# Editing a nanobody against an HTH hxlR-type domain-containing protein

The target was an HTH hxlR-type domain-containing protein from Bacteroidota.

Target sequence: MKKDTNIDLQPFVKEETGEYNCPMTKVLRIIGGKWKLLILNAILLECPKRFGALKKKMPDITQATLTAQLRELERDGIILRTVYAESPPRVEYKLTELGLTLVPIIELLNQWGNTYCLHDKEGVL

Starting nanobody, numbered sequentially along the chain: QVQLQESGGGLVQAGGSLRLSCAVSGIAVSKLISYWYRQAPGKQRELVAIIRRDGITYYADSAKGRFTISRDNTKNTVYLQMDNLKPEDTAVYYCNADNDKEEYWGQGTQVTVSS

Co-folded model of the target and the binder:
């Protein structure tokens, strides 16, 4: 019984790659970084989303960076890329069902961000 | 061949209610993630509601507390119950669905909310 509680108190175990073997490490790899949560939030709000519209929401991201971020999200099964047969072809993005499981998490992160901003304005931090 | 056909749109006074239906043929609706979008004249298409294959739902802020997405696997139909309608809800409403690969769109149904 107490050995099960000790799991929560032990340090994370490092893998041979030098990365910790814990679920949060996977979270950071899949949706971590400067851009991925912003991209997912933008896709959710104005779904389906085109590349140009994403670029406008994040004007400081380069086209190459946005392309790479979208490819990683698609590779990891988080977003669906749809190509409509037009001239030129129209490409749109939406969340997959796996990606949709992130929606309540993103909502909580947004709520926490707002809480932090209020806390900071009151001078507590 | 998969088809989505919306119905139930029309004219309604502010504060009224309307239920949209999306009849699905060619695939069991239980295999689809289903969506309602809307597009007002001159505006971008926006998400209204999502229902996952497992029945979990998501709503845009503009819809929360007023709209309810649901699915009837027996009738192979997705619904959008719209309550306390406002003039800003006036739009063409689209049924959309996918299975993480193939995506399908309905033709849309007009909803007009008068003051």
């Amino acid at each position: 019984m107490k050995k099960d509680t000790n799991i929560d108190l032990q340090p994370f175990v490092k893998e041979e790659t030098g990365e910790y073997n814990c679920p949060m490490t996977k979270v950071l790899r899949i949706i971590g970084g400067k851009w991925k949560l912003l991209i997912l939030n933008a896709i959710l709000l104005e779904c389906p989303k085109r590349f140009g519209a994403l670029k406008k929401k994040m004007p400081d991201i380069t086209q190459a960076t946005l392309t790479a971020q979208l490819r990683e999200l698609e590779r990891d099964g988080i977003i669906l890329r749809t190509v409509y047969a037009e001239s030129p072809p129209r490409v749109e993005y939406k969340l997959t069902e796996l990606g949709l499981t992130l929606v309540p998490i993103i909502e909580l992160l947004n709520q926490w961000g707002n809480t932090y901003c209020l806390h900071d304005k009151e001078g507590v931090l | 061949q998969v088809q989505l056909q919306e119905s139930g749109g029309g004219l309604v006074q502010a504060g009224g209610s309307l239920r949209l239906s999306c009849a699905v043929s060619g695939i069991a609706v239980s295999k689809l993630i289903s969506y309602w979008y809307r597009q007002a004249p001159g505006k971008q298409r926006e998400l209204v509601a999502i229902i996952r294959r497992d029945g979990i739902t998501y709503y845009a802020d503009s819809a929360k507390g007023r709209f309810t997405i649901s699915r009837d696997n027996t009738k192979n139909t997705v619904y959008l119950q719209m309550d306390n309608l406002k003039p800003e809800d006036t739009a063409v409403y689209y049924c959309n669905a996918d299975n993480d690969k193939e995506e399908y769109w309905g033709q849309g149904t007009q909803v007009t909310v008068s003051s």

Every structure and effect on binding described here came from computation, with nothing measured in an experiment.

## The CDR loops at target K94, T96 and E97

The first candidate was Y35->R/N96->Y, and its predicted effect on binding, judged against the starting design, was a large reduction. Binder Y35 in CDR1 had rested against target K94, while N96 in CDR3 had hydrogen-bonded to it. The variant could not be placed reliably. An arginine near that lysine could be repelled and a tyrosine could crowd it, but neither edit was tested alone.

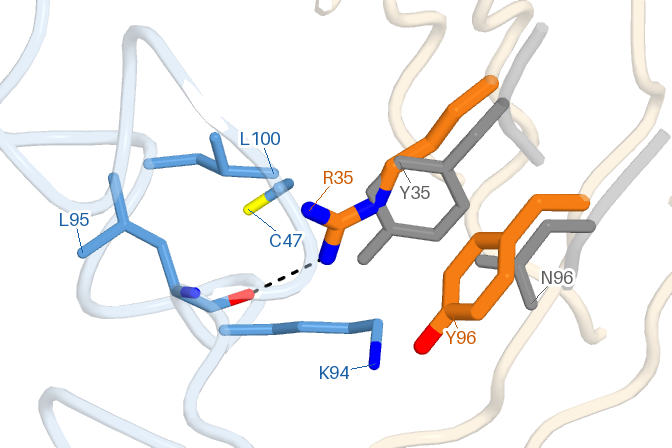
Y35->R/N96->Y near target C47, K94, L95 and L100, with old side chains in gray, new ones in orange and target residues in blue. Throughout, dashed lines are the polar contacts of just the one model drawn; only those that persist from model to model count as bonds in the text.

With D100->V in CDR3, modelled engagement with the target faded sharply. The aspartate had sat against target T96 and hydrogen-bonded to the backbone of target E97. A valine side chain cannot make that bond, which may explain why no dependable binding mode emerged.

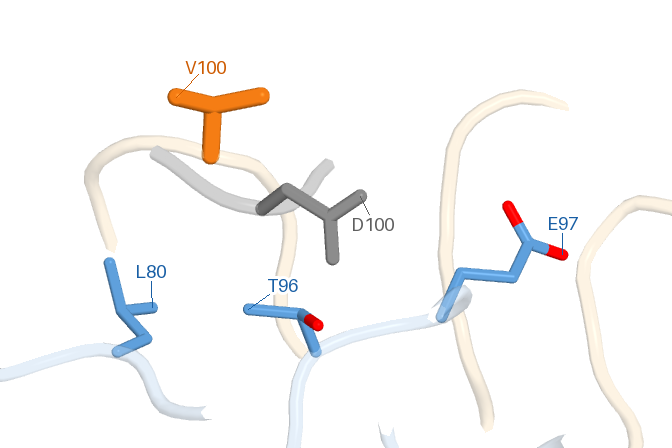
D100->V beside target L80, T96 and E97.

The model suggested that I33->F/R53->Y severely hindered recognition. Binder I33 in CDR1 had touched target E97, and R53 in CDR2 had held that glutamate through a salt bridge and a backbone hydrogen bond. The pair added aromatic bulk and removed a complementary charge, either of which might have left the docking as uncertain as it was.

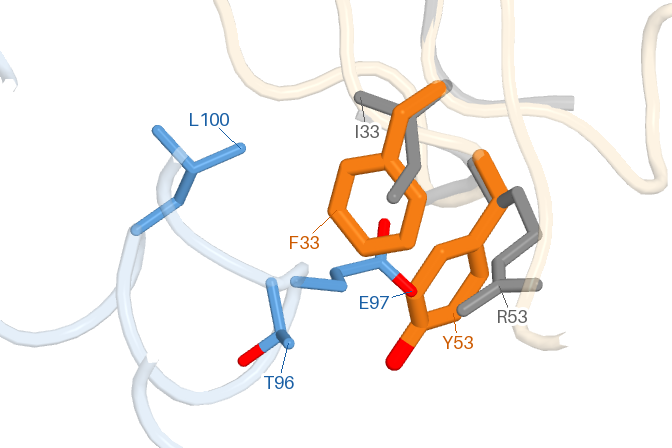
I33->F/R53->Y laid onto the earlier design's pose, with target T96, E97 and L100.

When the binder carried Y35->T/D100->S, its predicted affinity fell steeply. No trustworthy complex resulted. Both replacements were polar but small, so threonine may have fallen short of target K94, and serine of the target's E97 backbone.

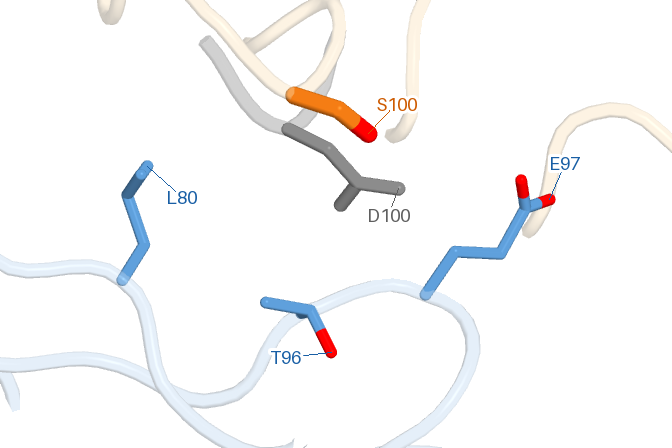
D100->S near target L80, T96 and E97.

Next to be modelled was D98->E in CDR3, which appeared to impair binding badly. The aspartate had formed a salt bridge with target K94, and the glutamate variant found no convincing orientation. Since the charge was unchanged, the extra side-chain length was the likely problem.

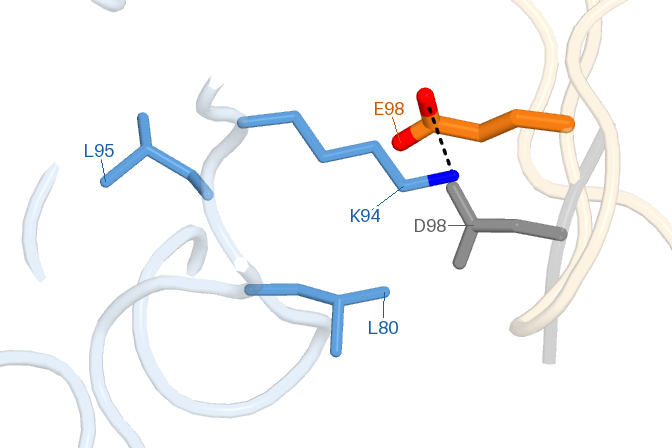
D98->E with target L80, K94 and L95.

The computed effect of D98->G, again judged against the starting design, was an improvement. Glycine gave up the K94 salt bridge and made no lasting contact of its own. Elsewhere, binder I33 reached target L100, and framework residues L47 and W105 met target L45 and C47, respectively. Binder R52 left target E97 and L100, and R53 lost its backbone hydrogen bond to E97.

Together with the glutamate result, this suggested that room or flexibility at binder position 98 mattered more than charge, perhaps by letting the nanobody settle differently. This candidate became the current lead.

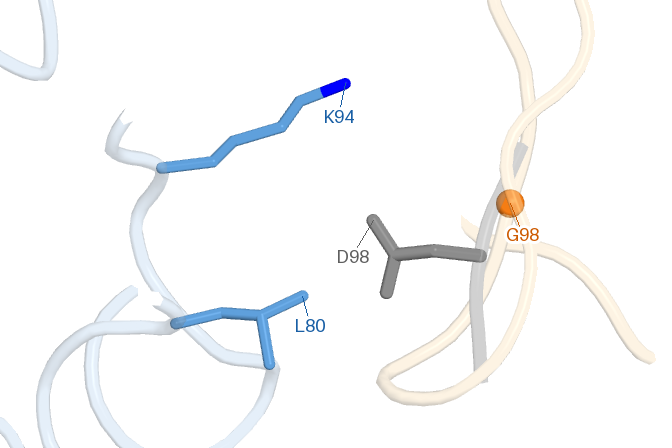
D98->G near target L80 and K94.

## CDR1 and its neighbours around target E97 and L100

With I33->N added to the current lead, predicted engagement stayed about level. Isoleucine had touched target E97 and L100, whereas asparagine hydrogen-bonded to the first and still lay against the second. Binder R52 gained a hydrogen bond to the target's L100 backbone, but N96 lost its bond to target K94, and binder D100 came close to the like-charged E97. The gains and losses may have cancelled, and the edit was not kept.

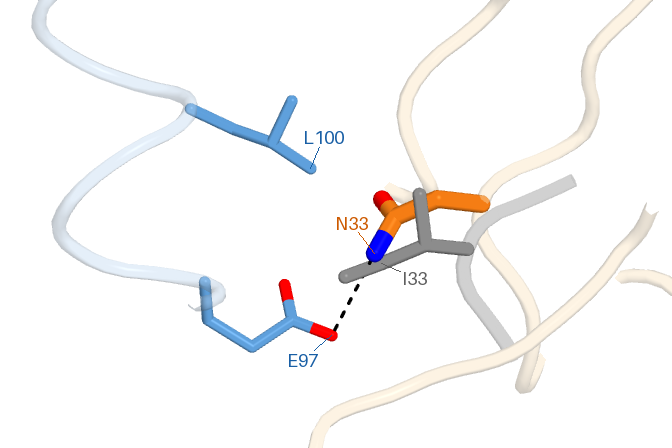
I33->N with target E97 and L100.

The model indicated that Y35->F hindered recognition. Without its hydroxyl, the ring contacted target L100 instead of K94, and that lysine lost both its hydrogen bond with binder N96 and its salt bridge with binder E103. The hydroxyl seemed to help organize the polar group around K94.

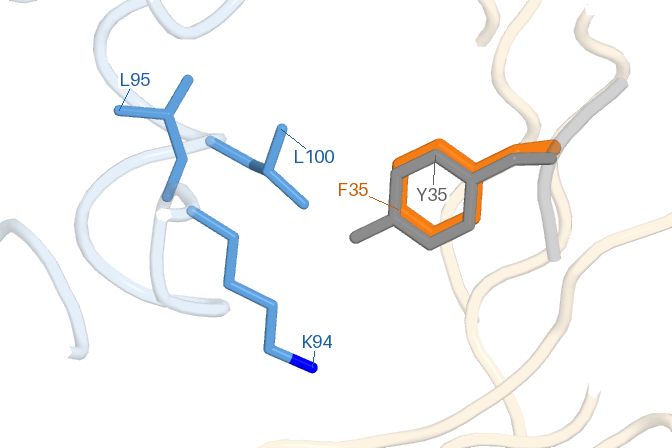
Y35->F among target K94, L95 and L100.

For a binder carrying R52->Y/D100->R, expected affinity dropped far below the current lead's. R52 in CDR2 had leaned on target T101, and D100 had bonded to the target's E97 backbone. No reliable arrangement was found. Arginine cannot stand in for aspartate as a hydrogen-bond acceptor, though the tyrosine may also have contributed.

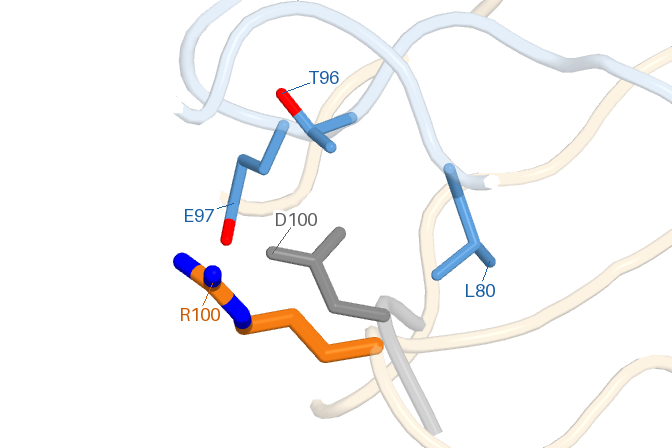
D100->R laid onto the earlier design's pose, with target L80, T96 and E97.

Modelling I33->L appeared to impair binding greatly. Leucine touched target E97 and L100 just as isoleucine had, so the visible changes lay in the framework. Binder L47 lost its contact and backbone hydrogen bond with target L45, and W105 left target C47. Binder Y37 reached target P48, and binder R45 formed a salt bridge with target E92 while nearing the like-charged R90. The different branching may have shifted the whole nanobody.

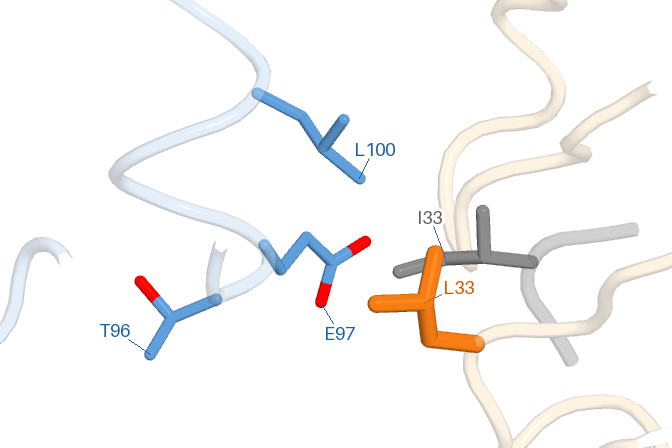
I33->L beside target T96, E97 and L100.

The predicted effect of I33->V/R53->Y against the current lead was a reduction. Valine kept target L100 but no longer reached E97, and tyrosine replaced the salt bridge to E97 with a neutral hydrogen bond. Binder D100 drew up against that same acidic residue, while Y35 and N96 let go of target K94. Poorer charge pairing was a plausible cause, although the two edits could not be separated here.

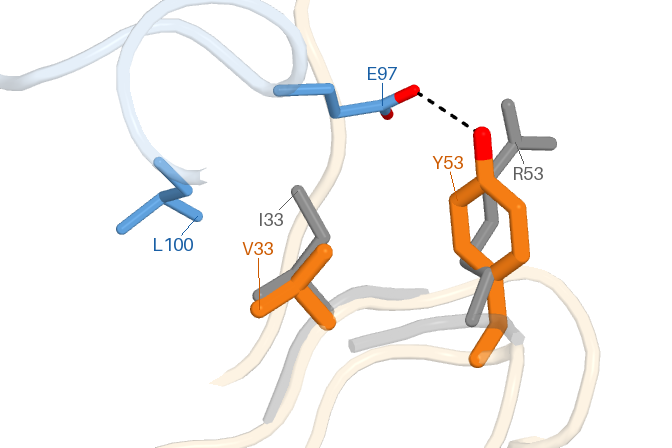
I33->V/R53->Y with target E97 and L100.

## CDR2 and the target's helical surface

With Y58->F/Y59->F in CDR2, modelled engagement intensified. Binder Y58 had contacted target V103, whereas F58 nestled against L44, L45, V103 and E107, all in helices. Position 59 only grazed target E107, before and after. A ring without a hydroxyl probably suited this largely hydrophobic patch better. The contacts pointed to position 58, but neither edit was isolated, and both went forward with G98 as the current lead.

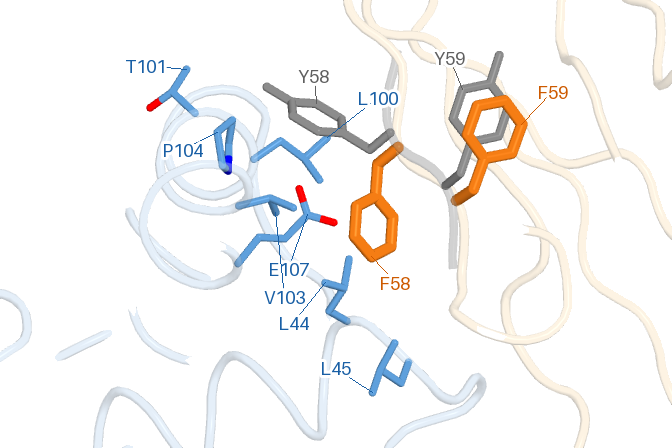
Y58->F/Y59->F with target L44, L45, L100, T101, V103, P104 and E107.

The model suggested that Y35->Q/R52->L strongly hindered recognition. The edits removed the binder's ring beside target K94 and its long, charged side chain at target T101. The resulting complex was too uncertain to show which loss mattered more.

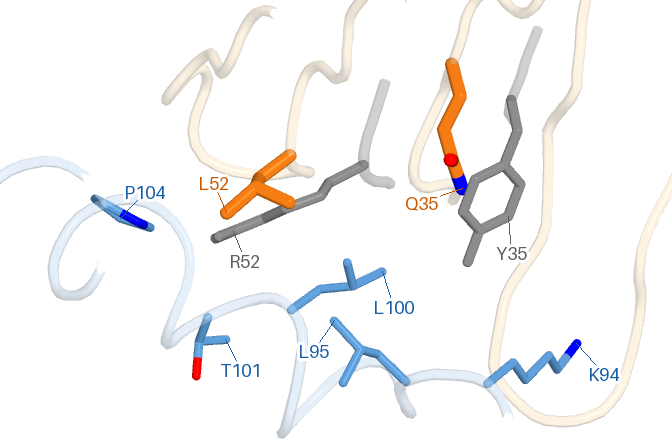
Y35->Q/R52->L near target K94, L95, L100, T101 and P104.

## Contacts at target K94, E97 and the hydrophobic patch

When the binder carried E103->L in CDR3, its computed affinity fell heavily. The glutamate had formed a salt bridge with target K94, and the leucine variant had no well-defined placement. With D98 already gone, this edit removed the lysine's remaining acidic partner, which probably explained the cost.

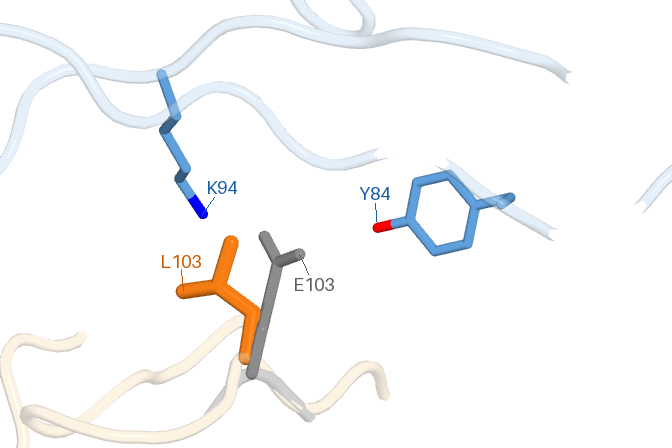
E103->L laid onto the earlier design's pose, with target Y84 and K94.

R53->A was modelled next and appeared to impair binding. Arginine had paired with target E97, while alanine made no persistent contact. As no other contacts changed, this was fairly direct evidence that the salt bridge helped.

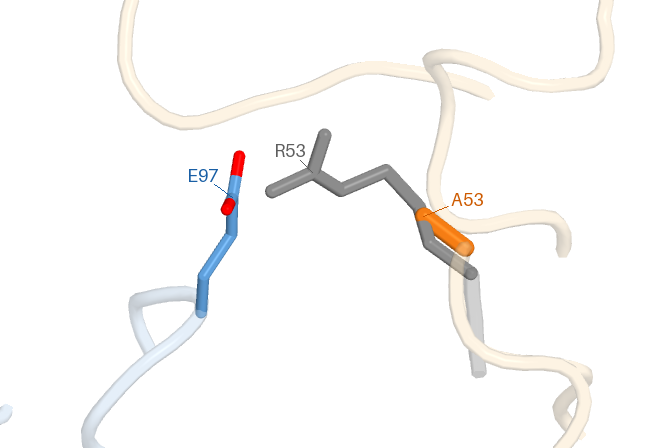
R53->A near target E97.

The predicted effect of I33->L, now judged against the lead containing F58 and F59, was again a large reduction. Leucine still touched target E97 and L100, and this time the framework contacts were unchanged. The contacts did not explain the result, so the earlier framework shift could not be the whole story.

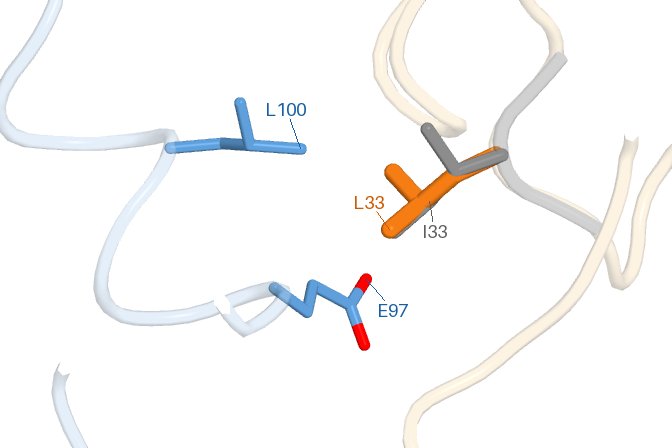
I33->L with target E97 and L100.

With Y35->Q alone, expected engagement faded. Unlike tyrosine, glutamine kept no stable contact with the target. Binder R45 gained a contact with target C47, but N96 and E103 lost their bonds to target K94, as they had with F35. Neither a ring nor a polar group alone seemed sufficient. The drop was milder than for Y35->Q/R52->L, implying that R52->L had added to that penalty.

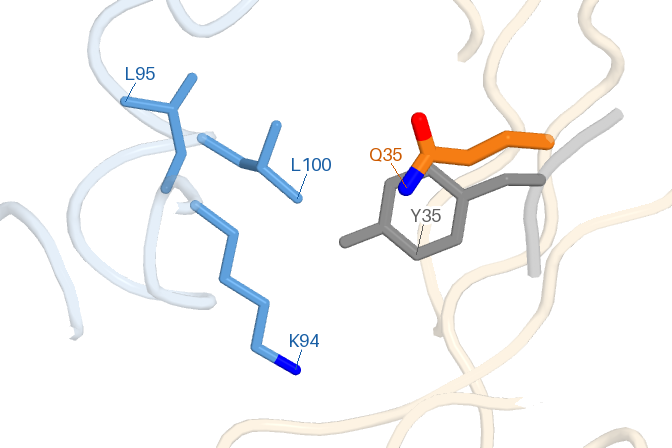
Y35->Q among target K94, L95 and L100.

The model indicated that Y35->A/F58->Q seriously hindered recognition. Alanine removed the ring at target K94, and glutamine put a polar amide where phenylalanine had met target L44, L45, V103 and E107. No credible binding mode remained, possibly because two separate supports were weakened together.

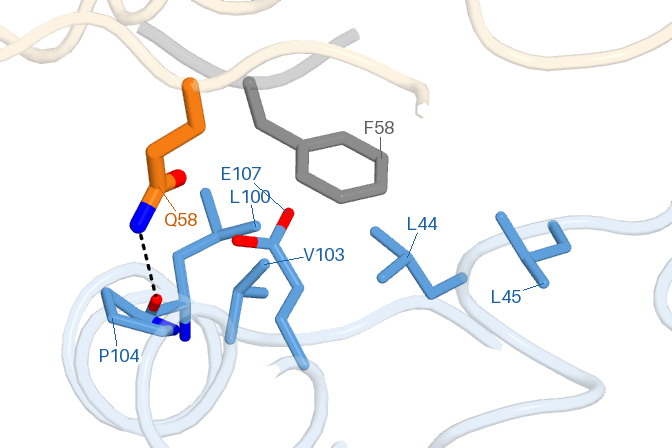
F58->Q near target L44, L45, L100, V103, P104 and E107.

## The interface as a whole

The best design overall carried D98->G/Y58->F/Y59->F. It was predicted to bind better than the starting nanobody, with moderate confidence in the modelled interface.

Its sequence: QVQLQESGGGLVQAGGSLRLSCAVSGIAVSKLISYWYRQAPGKQRELVAIIRRDGITFFADSAKGRFTISRDNTKNTVYLQMDNLKPEDTAVYYCNAGNDKEEYWGQGTQVTVSS

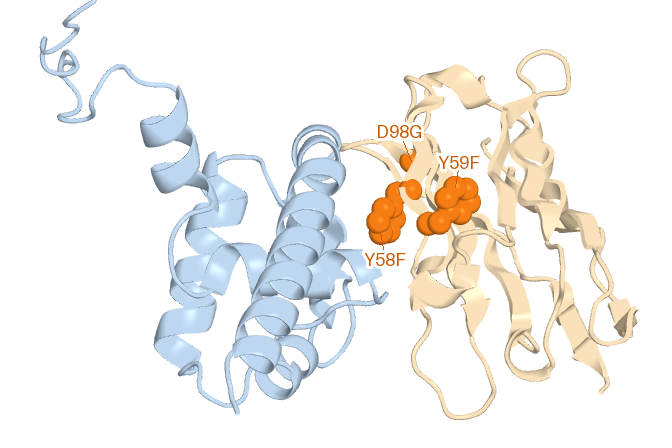
The final complex, with the target in pale blue, the binder in pale orange and side chains that differ from the start as orange spheres.

Around target K94, the predictions favored tyrosine at binder position 35 and an acid at 103, with N96 supplying a hydrogen bond. At nearby position 98, glycine did better than either acid. At target E97, they favored a positive arginine at binder position 53 for the side chain and aspartate at 100 for the backbone. Binder position 33 accepted isoleucine or asparagine, and R52, beside target T101, was only replaced in pairs that fared poorly.

On the target's L44, L45 and V103 patch, the predictions favored phenylalanine at binder position 58, tested together with F59. The framework also took part, though it was never edited: binder R45 and L47 made backbone hydrogen bonds with target C47 and L45, respectively, and K64 paired with target E107.

The predictions argued against replacing binder Y35, lengthening the acid at 98, removing the charge at 53, or putting hydrophobic residues at 100 and 103. They also disfavored leucine at binder position 33, despite its close resemblance to isoleucine.